Redesigning a minibinder against an M24 family metallopeptidase

The target is an M24 family metallopeptidase from Actinomycetes, or possibly one domain of it.

Target sequence: MIAEVFCLFGMHQTQHQVTIAVGDVHEDVERAAGVARASYDAGLKGLRANRKFDEVGEEMLEPVLAAGGWMRGPQIHGLNPLVPIARIPMNFGQLDHIERYPDLPGSVPAVDSDMIPEPGMTFAFEPSCGFGNRAVTIGGTVIVGDDGPAELNPYTAQLLRAG

Starting binder sequence: HHHLTPEEKRIVRHAIYFTRALIHILENKPGASNDKVTKILLVIIAMLIQLEEFLDDVDALYEIYKGGVKDRKKLEEVLKDALKRLEEALKNN

Every structure and binding effect described here is a computed prediction, and none has been measured.

The first mutant carries Ile49→Val in the binder's second helix, and predicted binding is essentially unchanged. Isoleucine lies against the target's Leu95, His97, Ile98 and Tyr101. Valine, one carbon shorter, reaches only Leu95 and Tyr101, which suggests that the other contacts add little. The starting design remains the incumbent, the best design so far.

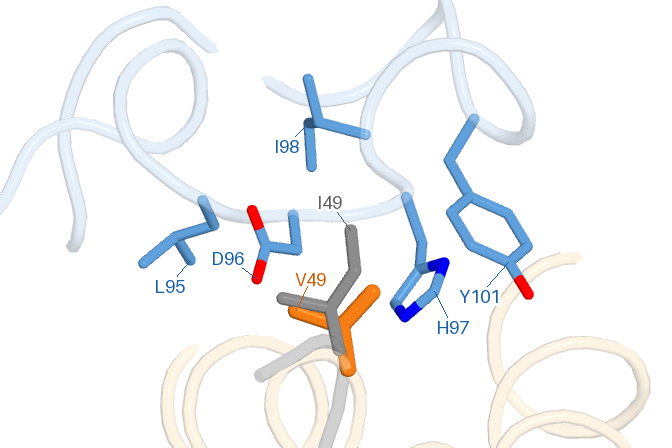
Ile49→Val near the target's Leu95, His97, Ile98 and Tyr101, with the old side chain in gray, the new one in orange and target residues in blue. Throughout, dashed lines are the polar contacts of just the one model drawn; only those that persist from model to model count as bonds in the text.

Tyr17→Ser, in the binder's first helix, has a neutral predicted effect. Tyrosine hydrogen bonds to the target backbone at Gly78, Asn80 and Val83 and rests against the surrounding residues, while serine finds no lasting partner. The binder's Pro6 and His14 pick up contacts with the target's Ile2 and His77. These may compensate, or the tyrosine may be worth less than it looks. The incumbent stays.

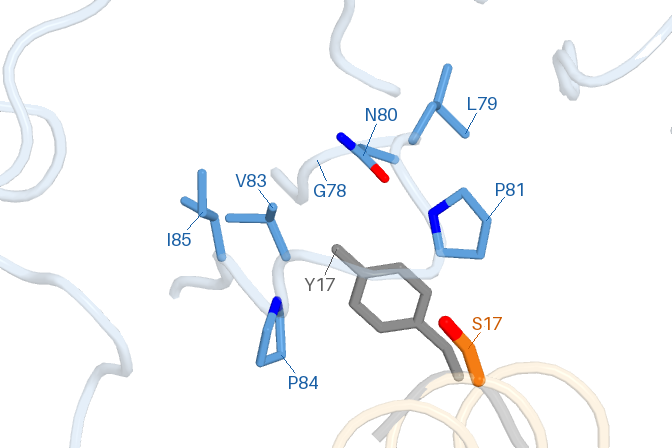
Tyr17→Ser beside the target's stretch from Gly78 to Ile85.

With Lys36→Met in the second helix, the modelled interface holds level. Lysine forms a salt bridge with the target's Asp112, and the uncharged methionine makes no stable contact in its place. Exposed ion pairs often yield little because water competes for both partners, which may be the case here. Methionine is not kept.

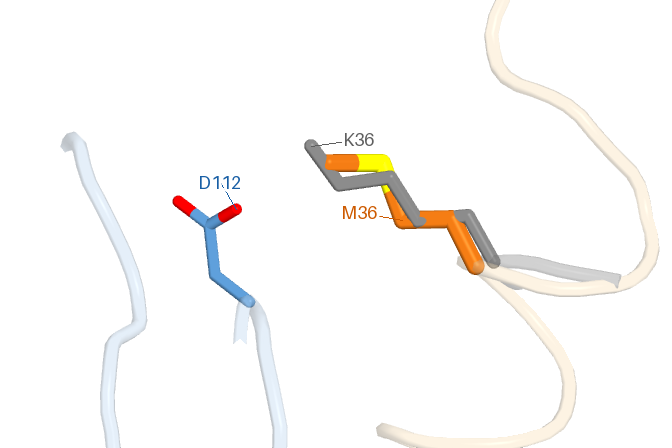
Lys36→Met and the target's Asp112.

The next mutant combines Arg10→Lys, Lys36→Arg and Leu55→Lys, and predicted binding stays about the same. The binder's positions 10 and 36 keep their positive charges and their salt bridges to the target's Glu126 and Asp112, though Lys10 lacks arginine's hydrogen bonds and its contact with the target's Glu4. In the third helix, Lys55 loses the target's His97 and sits against its Arg100, whose salt bridge with the binder's Asp59 disappears. None of the three is adopted.

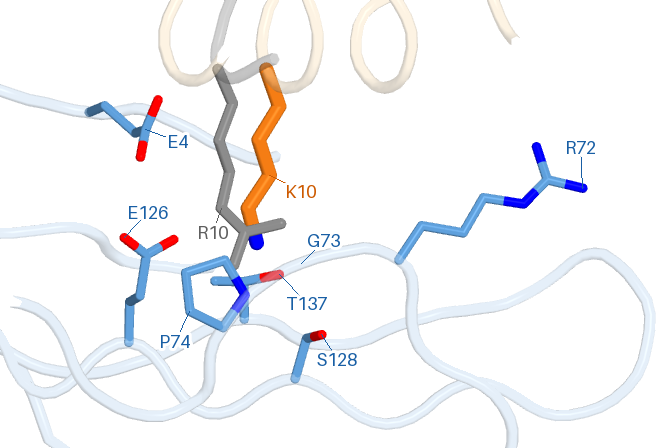
Arg10→Lys among target residues including Glu4, Arg72 and Glu126.

Met47→Val, Ile49→Met and Leu55→Ser together make no appreciable difference to the modelled interface. The shorter Val47 only grazes the target's Ile88, and Ser55 has little hold on its Arg100. The flexible Met49 trades the target's His97 for Phe92 while keeping Leu95, Ile98 and Tyr101. Gains and losses could be cancelling, but a combined mutant cannot show that. The incumbent is unchanged.

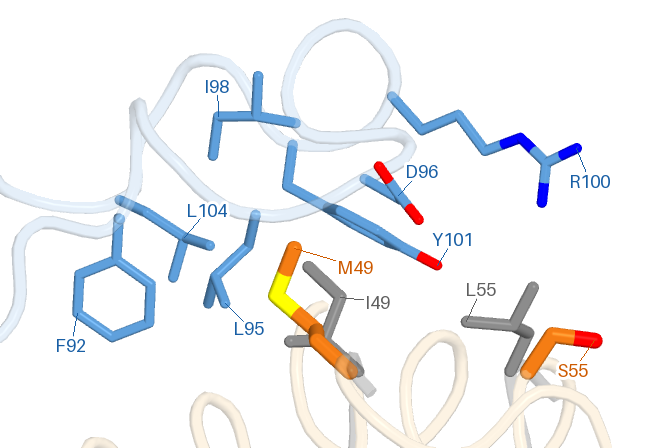
Ile49→Met and Leu55→Ser near the target's Phe92, Leu95, Ile98, Arg100 and Tyr101.

Ile45→Leu, in the second helix, leaves predicted binding where it was. Isoleucine sits against the target's Leu104, whereas leucine, equally large but branched farther out, merely brushes Leu104 and Phe92. The binder's Ile49 meanwhile exchanges the target's His97 and Ile98 for Phe92. This hydrophobic patch seems to tolerate some rearrangement, and Ile45 stays.

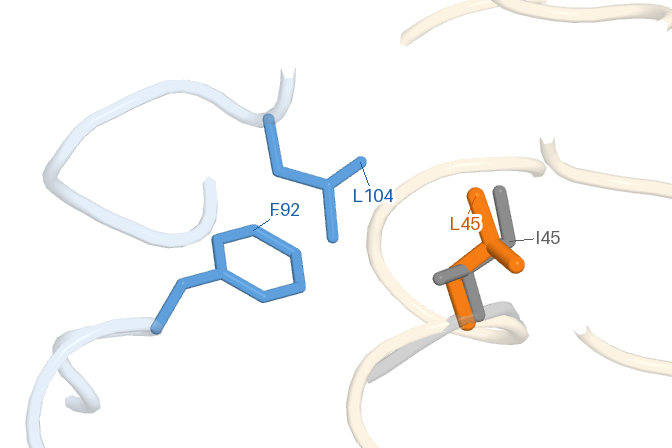
Ile45→Leu with the target's Phe92 and Leu104.

For Leu55→Val alone, the predicted effect is again neutral. Leucine touches the target's His97 and Arg100, but valine scarcely reaches Arg100 and Tyr101. The binder's Ile49 and Glu52 also let go of the target's His97, adding to the evidence that this histidine is a dispensable partner. The incumbent keeps Leu55.

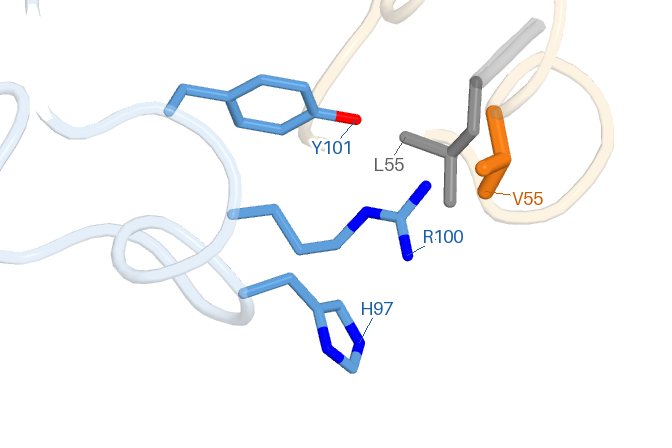
Leu55→Val near the target's His97, Arg100 and Tyr101.

A mutant carrying His14→Phe, Val43→Lys and Leu55→Val has weaker predicted binding. Phe14 keeps contact with the target's Pro74 and adds His77, but cannot make histidine's hydrogen bond to Glu126. Lys43 retains valine's contact with the target's Ile88, extends to Ala110 and Val111, and hydrogen bonds to the backbone of Pro109. Val55 behaves as it did alone, so suspicion falls on the other two replacements. Losing a polar partner for Glu126 could be costly, as could putting a charge among hydrophobic residues, and this mutant does not separate the two. It is discarded.

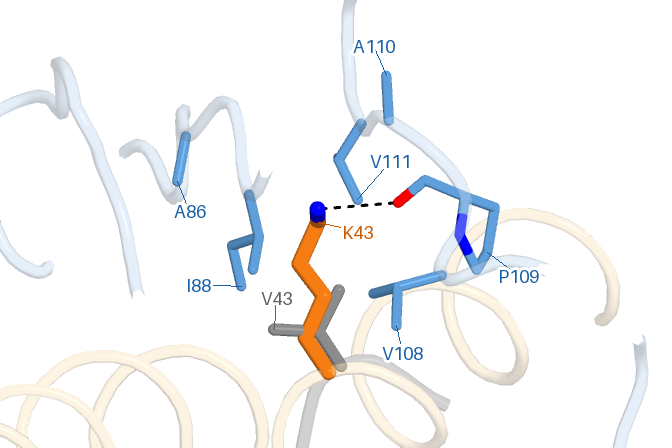
Val43→Lys beside the target's Ile88, Pro109, Ala110 and Val111.

After Lys39→Arg in the second helix, the modelled interface is neither better nor worse. Both side chains lie along the target's Pro109, and arginine adds a hydrogen bond to the backbone of Ala110. Elsewhere, the binder's Tyr65 loses its bond to the backbone of the target's Asp103, which may offset the addition. Lys39 remains.

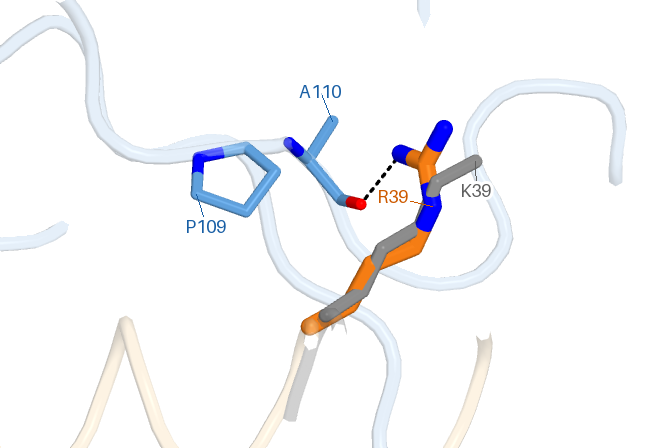
Lys39→Arg with the target's Pro109 and Ala110.

His24→Asn, in the first helix, has no clear effect on predicted binding. Histidine and asparagine both touch the target's Leu82, so the ring appears unnecessary for this contact. The starting design is still the incumbent.

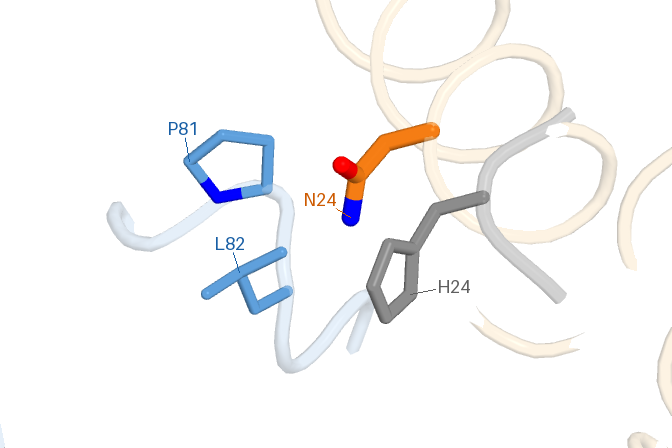
His24→Asn next to the target's Pro81 and Leu82.

With Met47→Phe in the second helix, predicted binding is stronger. Methionine contacts only the target's Ile88, while phenylalanine keeps that contact and also covers Gly73 and Pro74. Glycine leaves the backbone exposed and proline offers a nonpolar ring, so this loop plausibly suits a broad aromatic face. The gain comes even though the binder's Tyr17 and Tyr65 lose contacts with the target's Pro84 and Asp103, respectively. This mutant becomes the incumbent.

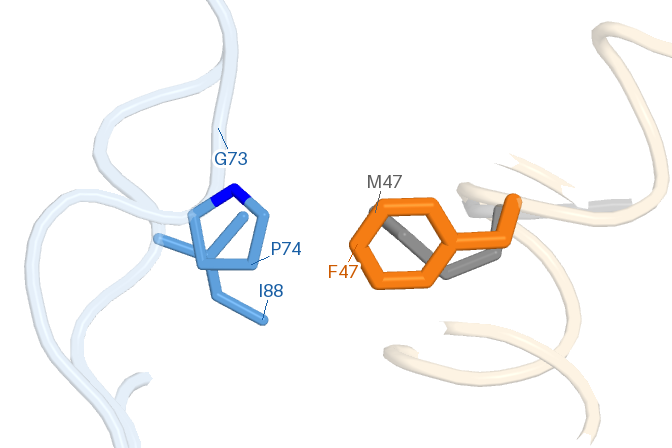
Met47→Phe with the target's Gly73, Pro74 and Ile88.

His24→Asn returns, now alongside Phe47, and the predicted effect is neutral once more. Asparagine again preserves histidine's contact with the target's Leu82. Agreement across two backgrounds suggests the site is indifferent to this choice, and His24 stays.

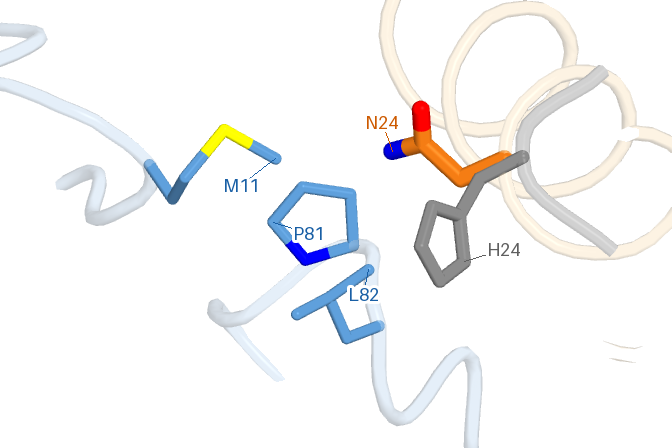
His24→Asn near the target's Met11, Pro81 and Leu82.

The modelled interface is much the same after Arg10→Asn. In the incumbent, arginine forms a salt bridge with the target's Glu126 and a hydrogen bond to the backbone of Gly73, but also lies close to the like-charged Arg72. Asparagine gives up all of this, instead touching the target's Glu4 and hydrogen bonding to Gln17. Relief from repulsion and the new contacts may balance the lost attraction. The binder keeps Arg10.

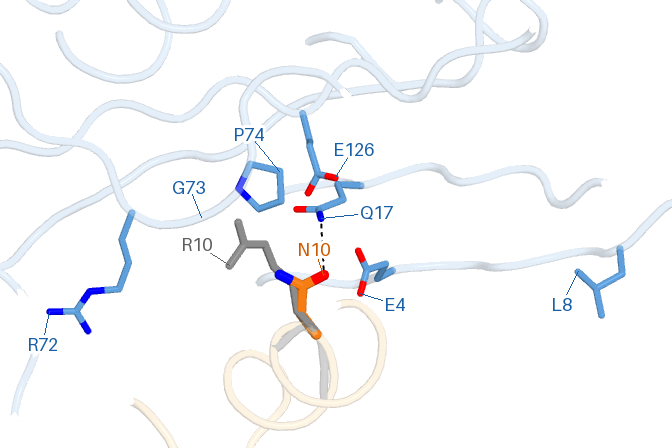
Arg10→Asn among the target's Glu4, Gln17, Arg72, Gly73 and Glu126.

Tyr17→His has a positive predicted effect. Tyrosine here hydrogen bonds to the target backbone at Gly78 and Asn80 and leans on Leu79, Asn80 and Pro81. Histidine retains just the bond to Gly78, while the binder's Ile40 gains contact with the target's Pro84. The contacts do not readily explain the improvement, and smaller size alone is a doubtful reason, since serine brought no gain in the starting design. His17 joins Phe47 in the new incumbent.

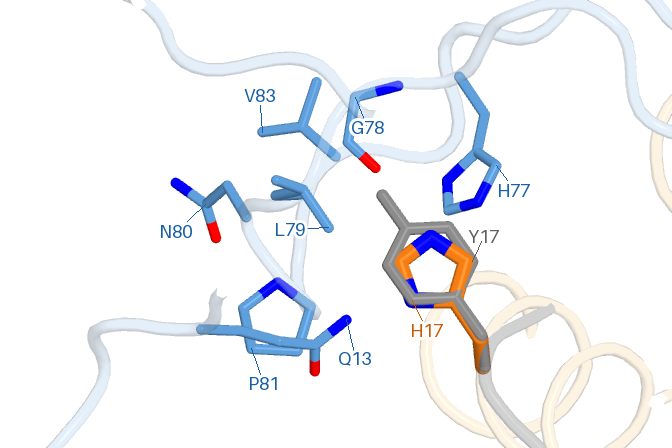
Tyr17→His near target residues including His77, Gly78, Leu79, Asn80 and Pro81.

The modelled interface deteriorates with Gln50→Asn in the second helix. Glutamine rests against the target's Leu95, whereas asparagine hardly reaches Leu95 or Asp96. The binder's His14 also shifts its contact from the target's His77 to Glu126. Both side chains end in an amide, so the likely problem is the reach lost with one methylene group. Gln50 is retained.

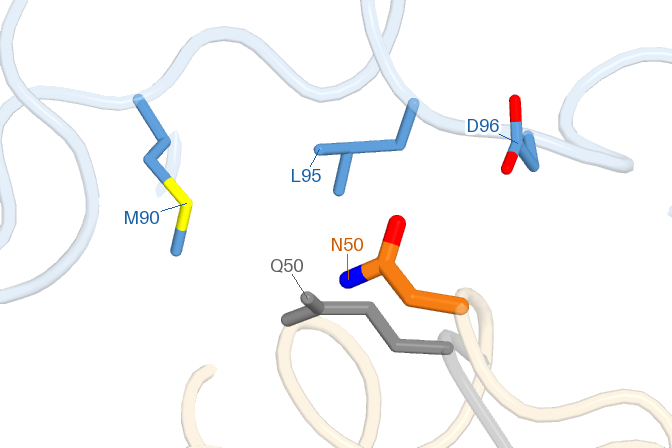
Gln50→Asn with the target's Met90, Leu95 and Asp96.

Combining His17→Phe, Ala46→Tyr and Leu55→Glu makes predicted binding stronger. Phe17 exchanges the hydrogen bond to the target's Gly78 for contacts with Gln13, His77, Leu79 and Leu82. In the second helix, Ala46 touches only the target's Phe92 and Val108. Tyrosine keeps those, adds Arg72, Gly73, Ile88 and Met90, and hydrogen bonds to the backbone of Met71 and Gly73, apparently filling space that alanine leaves empty. Glu55 forms a salt bridge with the target's Arg100, which leucine cannot do. Each is chemically plausible, but none is tested alone, so the credit belongs to the set. All three are kept.

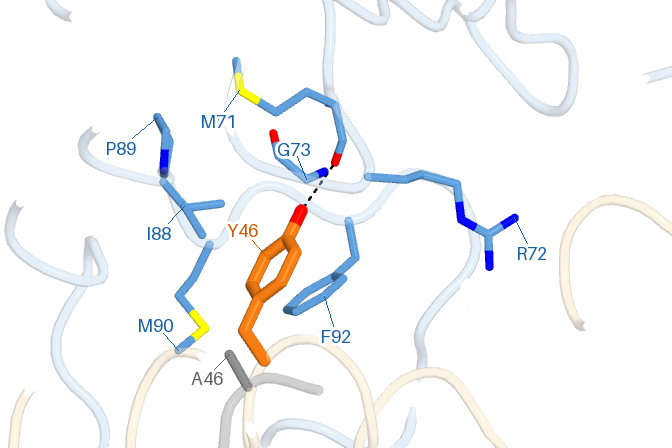
Ala46→Tyr among the target's Met71, Arg72, Gly73, Ile88, Met90 and Phe92.

This last incumbent is the best design overall, with a confidently modelled interface and far stronger predicted binding than the start. It carries Tyr17→Phe (by way of histidine), Ala46→Tyr, Met47→Phe and Leu55→Glu.

Final binder sequence: HHHLTPEEKRIVRHAIFFTRALIHILENKPGASNDKVTKILLVIIYFLIQLEEFEDDVDALYEIYKGGVKDRKKLEEVLKDALKRLEEALKNN

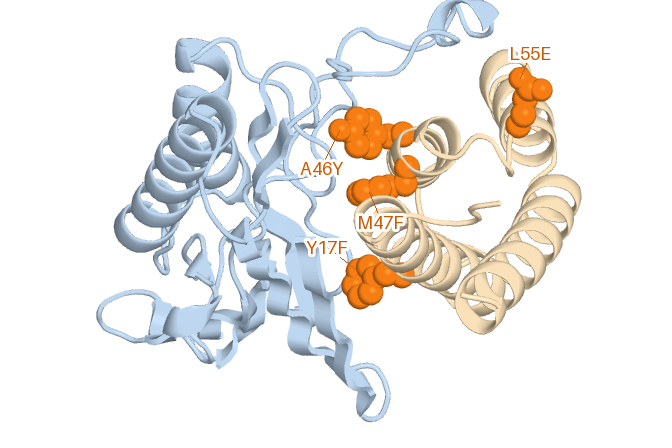
The final complex, with the target in pale blue, the binder in pale orange and side chains that differ from the start as orange spheres.

For this target, the predictions favor aromatic side chains in the middle of the binder's second helix. Phenylalanine at 47, covering the target's Gly73 and Pro74, is supported by a single replacement. Tyrosine at 46, which combines hydrophobic contact with backbone hydrogen bonds, is supported as part of a set. Around them, the binder's Ile40, Leu42, Val43, Ile45 and Ile49 meet the target's nonpolar loops, with some freedom of shape at 45 and 49. Position 50 appears to need glutamine's length, and in the final model it hydrogen bonds to the target's Arg72.

On the binder's first helix, the predictions prefer histidine to tyrosine at 17, and phenylalanine there belongs to the best combination. The binder's Arg10 and His14 engage the target's Glu126. On the third helix, acidic residues at 55 and 59 pair with the target's Arg100, and the untested Tyr62 lies along its Tyr101, Asp103 and Leu104. Binder positions 10, 24, 36 and 39 tolerate the alternatives tried. The changes to avoid are shortening Gln50 to asparagine and combining phenylalanine at 14 with lysine at 43. Extra contacts alone are no guarantee of stronger predicted binding.